The starting design is a nanobody that rests all three CDR loops on NADPH-dependent diflavin oxidoreductase 1 (ATR3) from Arabidopsis thaliana.

Target sequence: KPDCFLKMTRNEVLTKAESTKDVRHFEFQFVSSTIEYEVGDVVELLPSQNSSVVDAFIERCGLDPESFITVGPRETENSSFSEEMITQIPIKLKTFVELTMDVTSASPRRYFFEIMSFYATAEHEKERLQYFASPEGRDDLYNYNQKERRSILEVLEDFPSVQIPFDWLVQLVPPLKPRAFSISSSPLAHPAAVHLTVSIVSWITPYKRTRKGLCSSWLASLAPEQEVNIPVWFHKGSLPAPSQSLP

Starting nanobody: QVQLQESGGGLVQPGGSLRLSCAASGFTFEDEAMHWVRQAPGEGREWVSEISYSNGRTYYADSVKGRFTIARDNVKNTLYLLMDSLKSDDTAVYYCAREASYWDTPWDDDSWGQGTQVTVSS

Structure prediction before any mutation:
Amino acid sequence: KPDCFLKMTRNEVLTKAESTKDVRHFEFQFVSSTIEYEVGDVVELLPSQNSSVVDAFIERCGLDPESFITVGPRETENSSFSEEMITQIPIKLKTFVELTMDVTSASPRRYFFEIMSFYATAEHEKERLQYFASPEGRDDLYNYNQKERRSILEVLEDFPSVQIPFDWLVQLVPPLKPRAFSISSSPLAHPAAVHLTVSIVSWITPYKRTRKGLCSSWLASLAPEQEVNIPVWFHKGSLPAPSQSLP
Amino acid sequence: QVQLQESGGGLVQPGGSLRLSCAASGFTFEDEAMHWVRQAPGEGREWVSEISYSNGRTYYADSVKGRFTIARDNVKNTLYLLMDSLKSDDTAVYYCAREASYWDTPWDDDSWGQGTQVTVSS
């Protein structure tokens, strides 16, 4: 499904230790097969999530990480799109969460709070969630959720009586998605290599919590000797990354 | 399906004004903070402005602060960008976008309209 795999061969800090910014130079080599790319192309990398956070999410939701689930298209009749291998293969619940659900670095949308209210059994939690879901509570929800950058797990922990069925969680938790980076190397100068210059995304919330972008911080945590294989996709140039720079 | 349709661009002289609109469908518009983003020829996309839920707080890039005004009409599911004192540097295709759930981007990259061209030239 990915175009190929890369492994990191260099992780170099470019900024001074006292700087408020953390910018890294990363170098990667192709693991088995190479993909031809051109100057200006973009690579998407699928980040790995912290396994202990995934475990905490699964436990908080009352789920069995070793159970098997089947994921299929939600099409009605006559939707036999020949995705048969993907849609019908059982997968462990933990593996599905690790690969497809961003439980570590994404905040829920307002509809998540509305659904939580239906599954809250403590009255004060239900009332608070209903308030957040109402027009009157929207500014308070923004401050609670978006300004503080609360994760799905953090929200669930604040409302311990809530037990949402897994089918809802799959629909409502933001999917884990690859992150795009402009390639800084030329294949003429560095055949079979990919170089990236990446700003590590980080900021401080109003309550002084440090929040970090998943992919940039994960890349920063890797060491070349670890031999981690990273699934990647290449795209022809000008799939522009959103503004990555901090002011 | 989320759909965002931008309109209201055009050719305008420096110092002129334009009003952009973004018709939204496929999601509960009033539940979303919304953004304007622009892309000048040969450049990456640049964040322009954000409006929070329910006509809440507004935020602007330094390059447009004091000249642009973001607004929303939750009854009509429409986002607006009122642009005054336009400069040649404002020439770009303008897009609206939903708030991102992901901490490492400020807006949702998965749903883009065609954009609307704004050209400022004498």

Numbering runs sequentially along each chain, not by an antibody scheme. In CDR1, the binder's acidic E30, D31 and E32 face target R109, R110 and R138, while CDR2 meets the target helix bearing Y142. CDR3 lays Y102 and W103 across target loops and pairs D104 with target R179. All structures and effects on binding described here are inferred by computation, not measured.

What does D31K/R98Q do to the starting design? It is predicted to diminish binding greatly, and the candidate has no reliable placement. Binder D31 forms salt bridges with target R110 and R138, so lysine probably turns attraction into repulsion. Any benefit from removing binder R98's positive charge near target R109 cannot be judged separately.

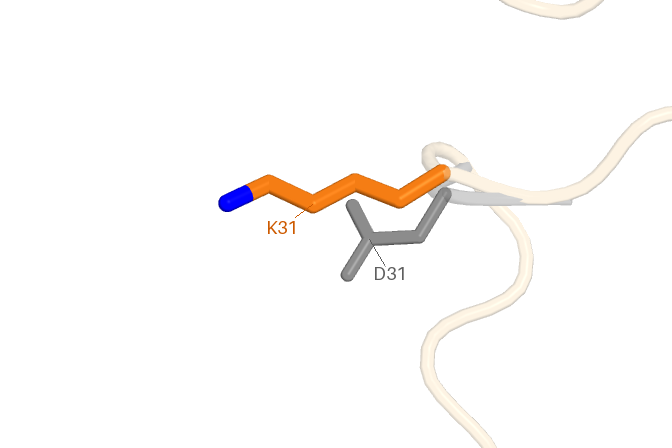
D31K, with the old binder laid onto the new pose and no target residue near enough to draw; close-ups show old side chains in gray, new ones in orange and target residues in blue. Only one of the repeated predictions is pictured each time, with dashes for its possible hydrogen bonds; a bond that most other predictions lack is treated as absent in the text.

How does S101H fare in CDR3? It probably scores below the starting design. The serine hydrogen-bonds to the backbone of target S107 and lies against target P174. With histidine the docking becomes uncertain, perhaps because a rigid ring fits poorly so close to the target backbone.

What happens with E32Y/S101N? Predicted affinity is higher, and this candidate becomes the running best. Binder Y32 gives up a salt bridge to target R109 but still leans on it, while binder N101 hydrogen-bonds to that arginine and keeps the backbone pairing with target S107. The pose shifts, joining binder E50 to target K147 and parting binder R98 from target R109. Neutral partners seem to suit this arginine, though neither swap can claim the gain alone.

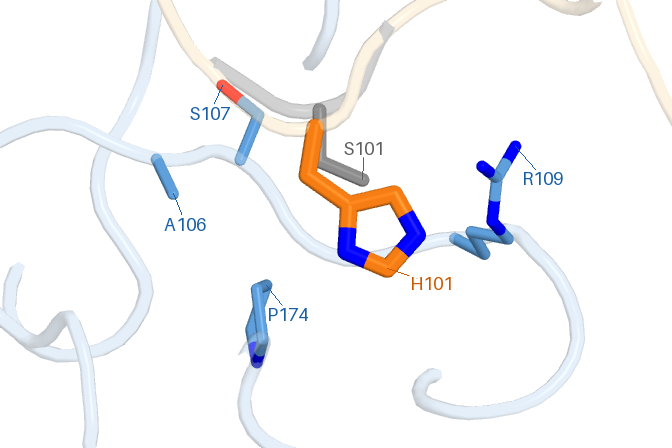
S101H beside target A106, S107, R109 and P174.



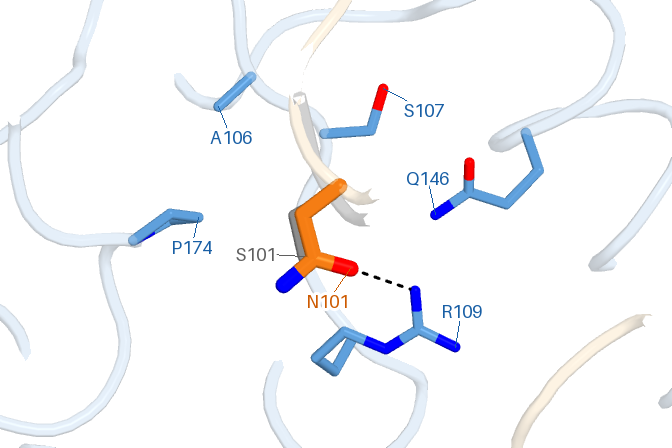
S101N amid target S107, R109, Q146 and P174.

How does D104Y compare with the running best? It is predicted to bind far worse, with no dependable pose. The binder's aspartate forms a salt bridge with target R179 and hydrogen-bonds to the backbone of target L214 and C215. A bulky, neutral tyrosine is unlikely to replace a compact carboxylate there.

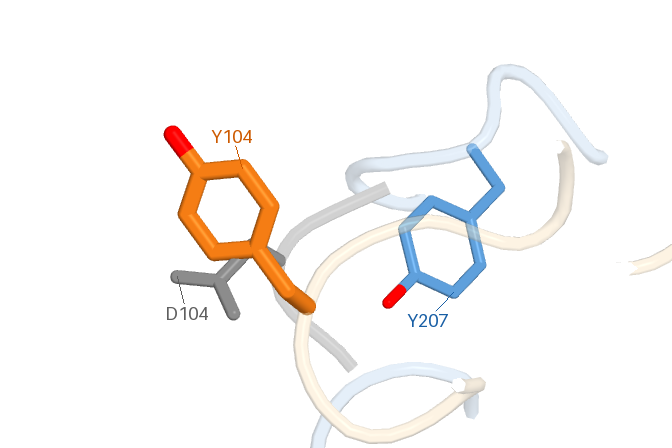
D104Y near target Y207, with the old binder laid onto the new pose.

What follows from E30W in CDR1? The swap is predicted to destabilize the complex severely. Binder E30 pairs with target R138, and with tryptophan no clear binding mode emerges. The large ring may matter more than the lost charge, but the contacts cannot settle this.

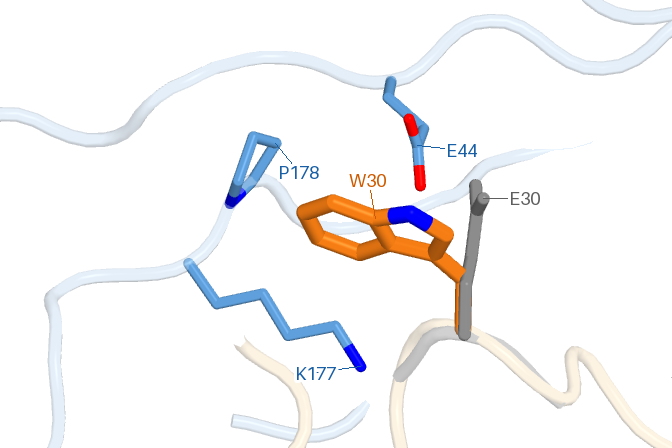
E30W near target E44, K177 and P178, with the old binder overlaid on the new pose.

What is the effect of E99Q in CDR3? Predicted affinity is much lower, and the binder's position becomes uncertain. Binder E99 forms a salt bridge with target R109 and touches target Q146. Glutamine has nearly the same shape, which suggests that the charge is what counts.

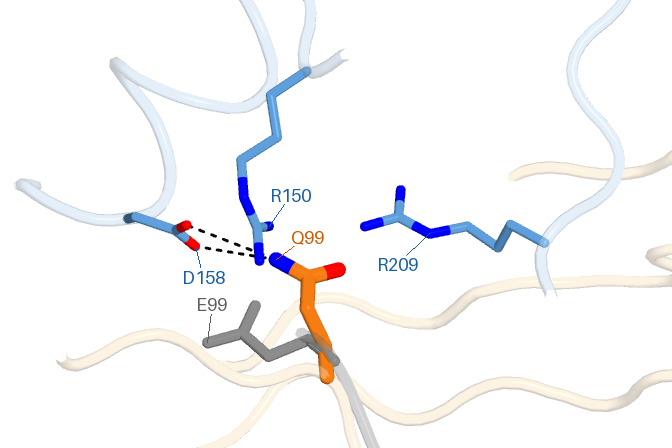
E99Q near target R150, D158 and R209, with the old binder overlaid on the new pose.

Where does D109F, late in CDR3, rank? It scores far above the running best and is carried forward. The aspartate has no steady partner, whereas phenylalanine rests on target L246, plausibly burying nonpolar surface. Binder E99 gains a hydrogen bond to target Y142. Binder E30 loses its salt bridge, so that pairing appears dispensable.

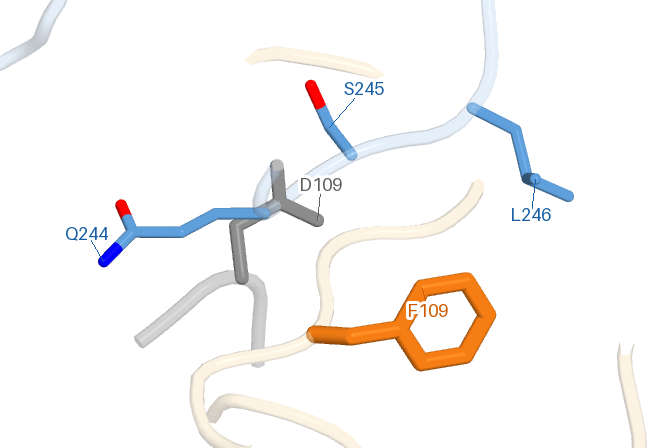
D109F beside target Q244, S245 and L246.

What comes of A33V/A100S? Predicted affinity is probably lower. Binder V33 keeps alanine's contact with target Y142 and also reaches target Q146, to which binder position 100 retains its backbone hydrogen bond. The bond from binder E99 to target Y142 disappears, but other contacts form, leaving the cause unclear.

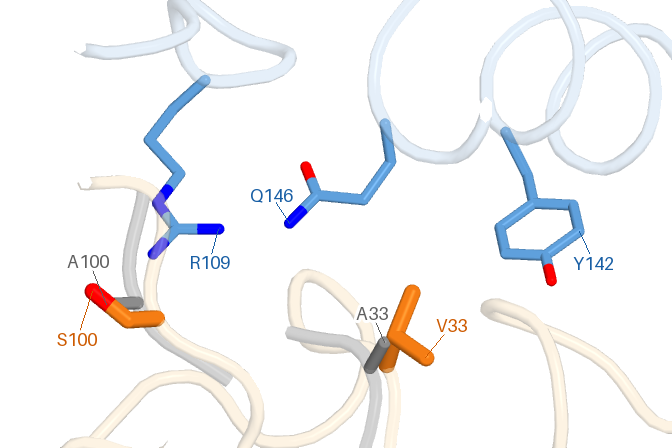
A33V/A100S with target R109, Y142 and Q146.

How does CDR3 respond to E99V/W103F/T105F? The candidate is predicted to bind much worse and cannot be placed reliably. Valine cannot reproduce binder E99's hydrogen bonds or its salt bridge, now with target R149. Phenylalanine lacks the ring NH that lets binder W103 bond to target S107, and binder T105 only grazes the target. Lost polar contacts are a plausible cause, though no swap is isolated.

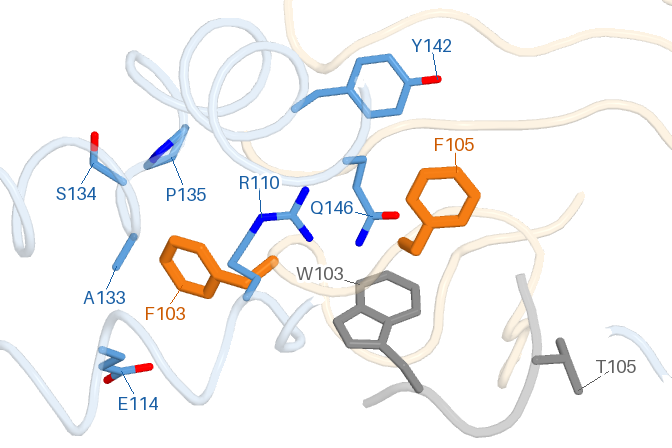
W103F/T105F near target R110, P135 and Y142, with the old binder overlaid on the new pose.

And S52Y/A100S? Predicted binding is essentially unchanged, so the running best stays. Binder position 52 trades a hydrogen bond to target D139 for one to target N143 while staying against target Y142, and binder S100 keeps the backbone bond to target Q146. Gains and losses may simply cancel.

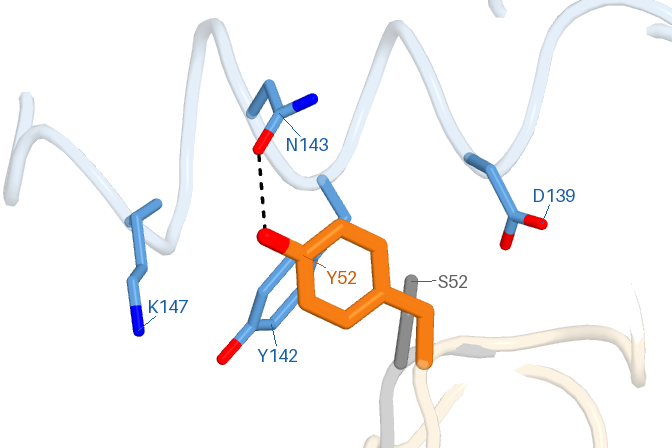
S52Y among target D139, Y142, N143 and K147.

What does N55G/A100G/W107Y bring? It is predicted to boost binding and becomes the running best. Binder G55 only brushes target D139, where asparagine has no steady contact, while binder G100 and Y107 preserve contacts with target Q146 and L246, respectively. Binder Y53 and G56 gain backbone hydrogen bonds to target D139. Glycine may let CDR2 settle closer, but the credit belongs to the set.

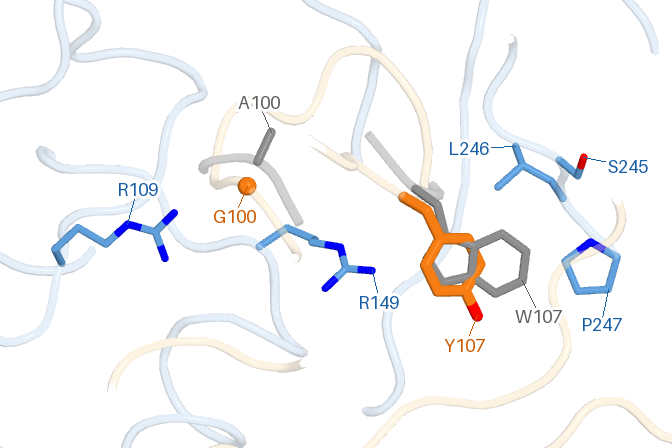
W107Y and A100G with target R109, R149 and L246.

How does G56R/G100T turn out? It scores below the running best. Binder R56 replaces a backbone hydrogen bond to target D139 with a salt bridge, while binder T100 still bonds to target Q146. Binder Y53 loses its hold on target D139 and L141, suggesting that the new charge pair does not repay a disturbed CDR2.

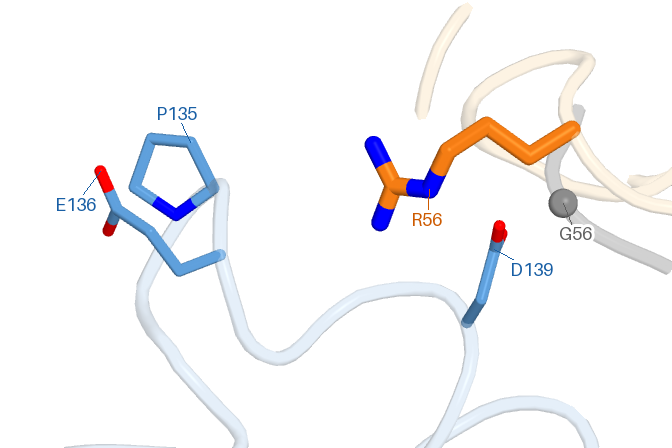
G56R beside target P135, E136 and D139.

What about S52R/P106D? The pair is predicted to destabilize the complex. Binder R52 loses serine's hydrogen bond to target D139 and brings positive charge near target K147, whose salbridge with binder E50 breaks. Binder D106 pairs with target R149 but gives up proline's contacts with target V201 and L246. Either repulsion or lost nonpolar packing could be responsible.

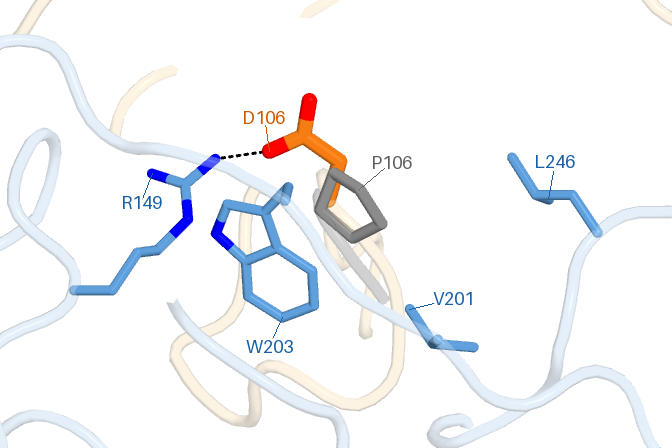
P106D among target R149, V201, W203 and L246.

Where does D31N/G55N/Y107W land? Its predicted affinity is far lower, and no trustworthy pose remains. The swaps at binder positions 55 and 107, near target D139 and L246, restore residues that earlier running bests accommodate. Suspicion therefore falls on D31N, which removes the charge facing target R110 and R138, although it is not tested alone.

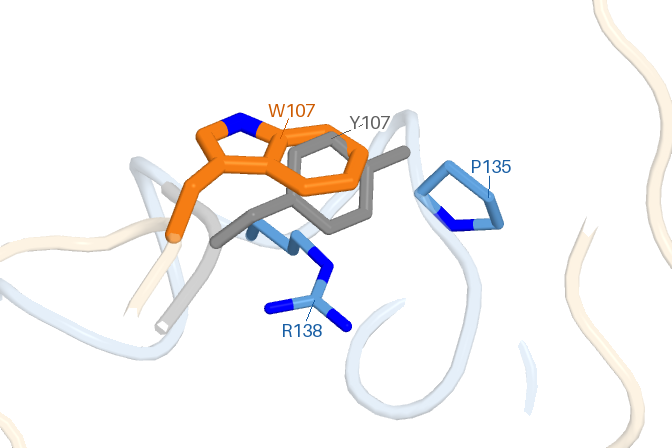
Y107W near target P135 and R138, with the old binder overlaid on the new pose.

The best design overall carries E32Y/N55G/A100G/S101N/W107Y/D109F and is predicted to bind far better than the start, with a confidently modelled interface.

Its sequence: QVQLQESGGGLVQPGGSLRLSCAASGFTFEDYAMHWVRQAPGEGREWVSEISYSGGRTYYADSVKGRFTIARDNVKNTLYLLMDSLKSDDTAVYYCAREGNYWDTPYDFDSWGQGTQVTVSS

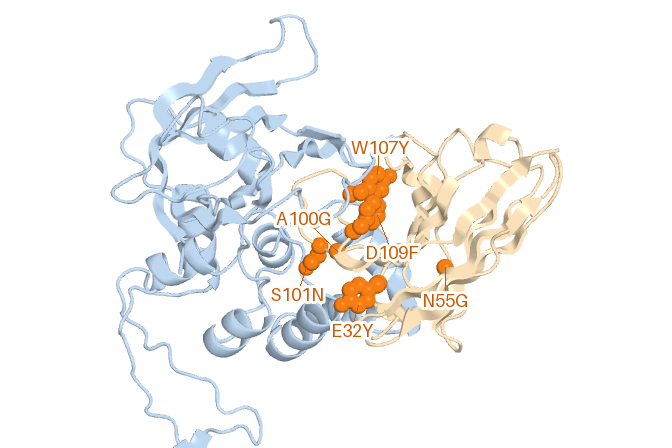
The whole final complex, with the target pale blue, the binder pale orange and side chains that differ from the start as orange spheres.

Against this arginine-rich site, the predictions favor binder acids at 31, 99 and 104, facing target R110 and R138, R149, and R179, respectively. The binder's aromatic Y102 and W103 anchor CDR3, and its Y32 and N101 together suit target R109. Near target Q244 to L246, the favored binder residues are ring-bearing P106, Y107 and especially F109. In CDR2, small residues at 52, 55 and 56 accompany hydrogen bonding to target D139, although tyrosine seems tolerated at 52. The predictions argue against neutralizing or reversing the key acids, against tryptophan at binder position 30 and probably histidine at 101, and, on evidence from combined swaps only, against arginine at 52 or 56.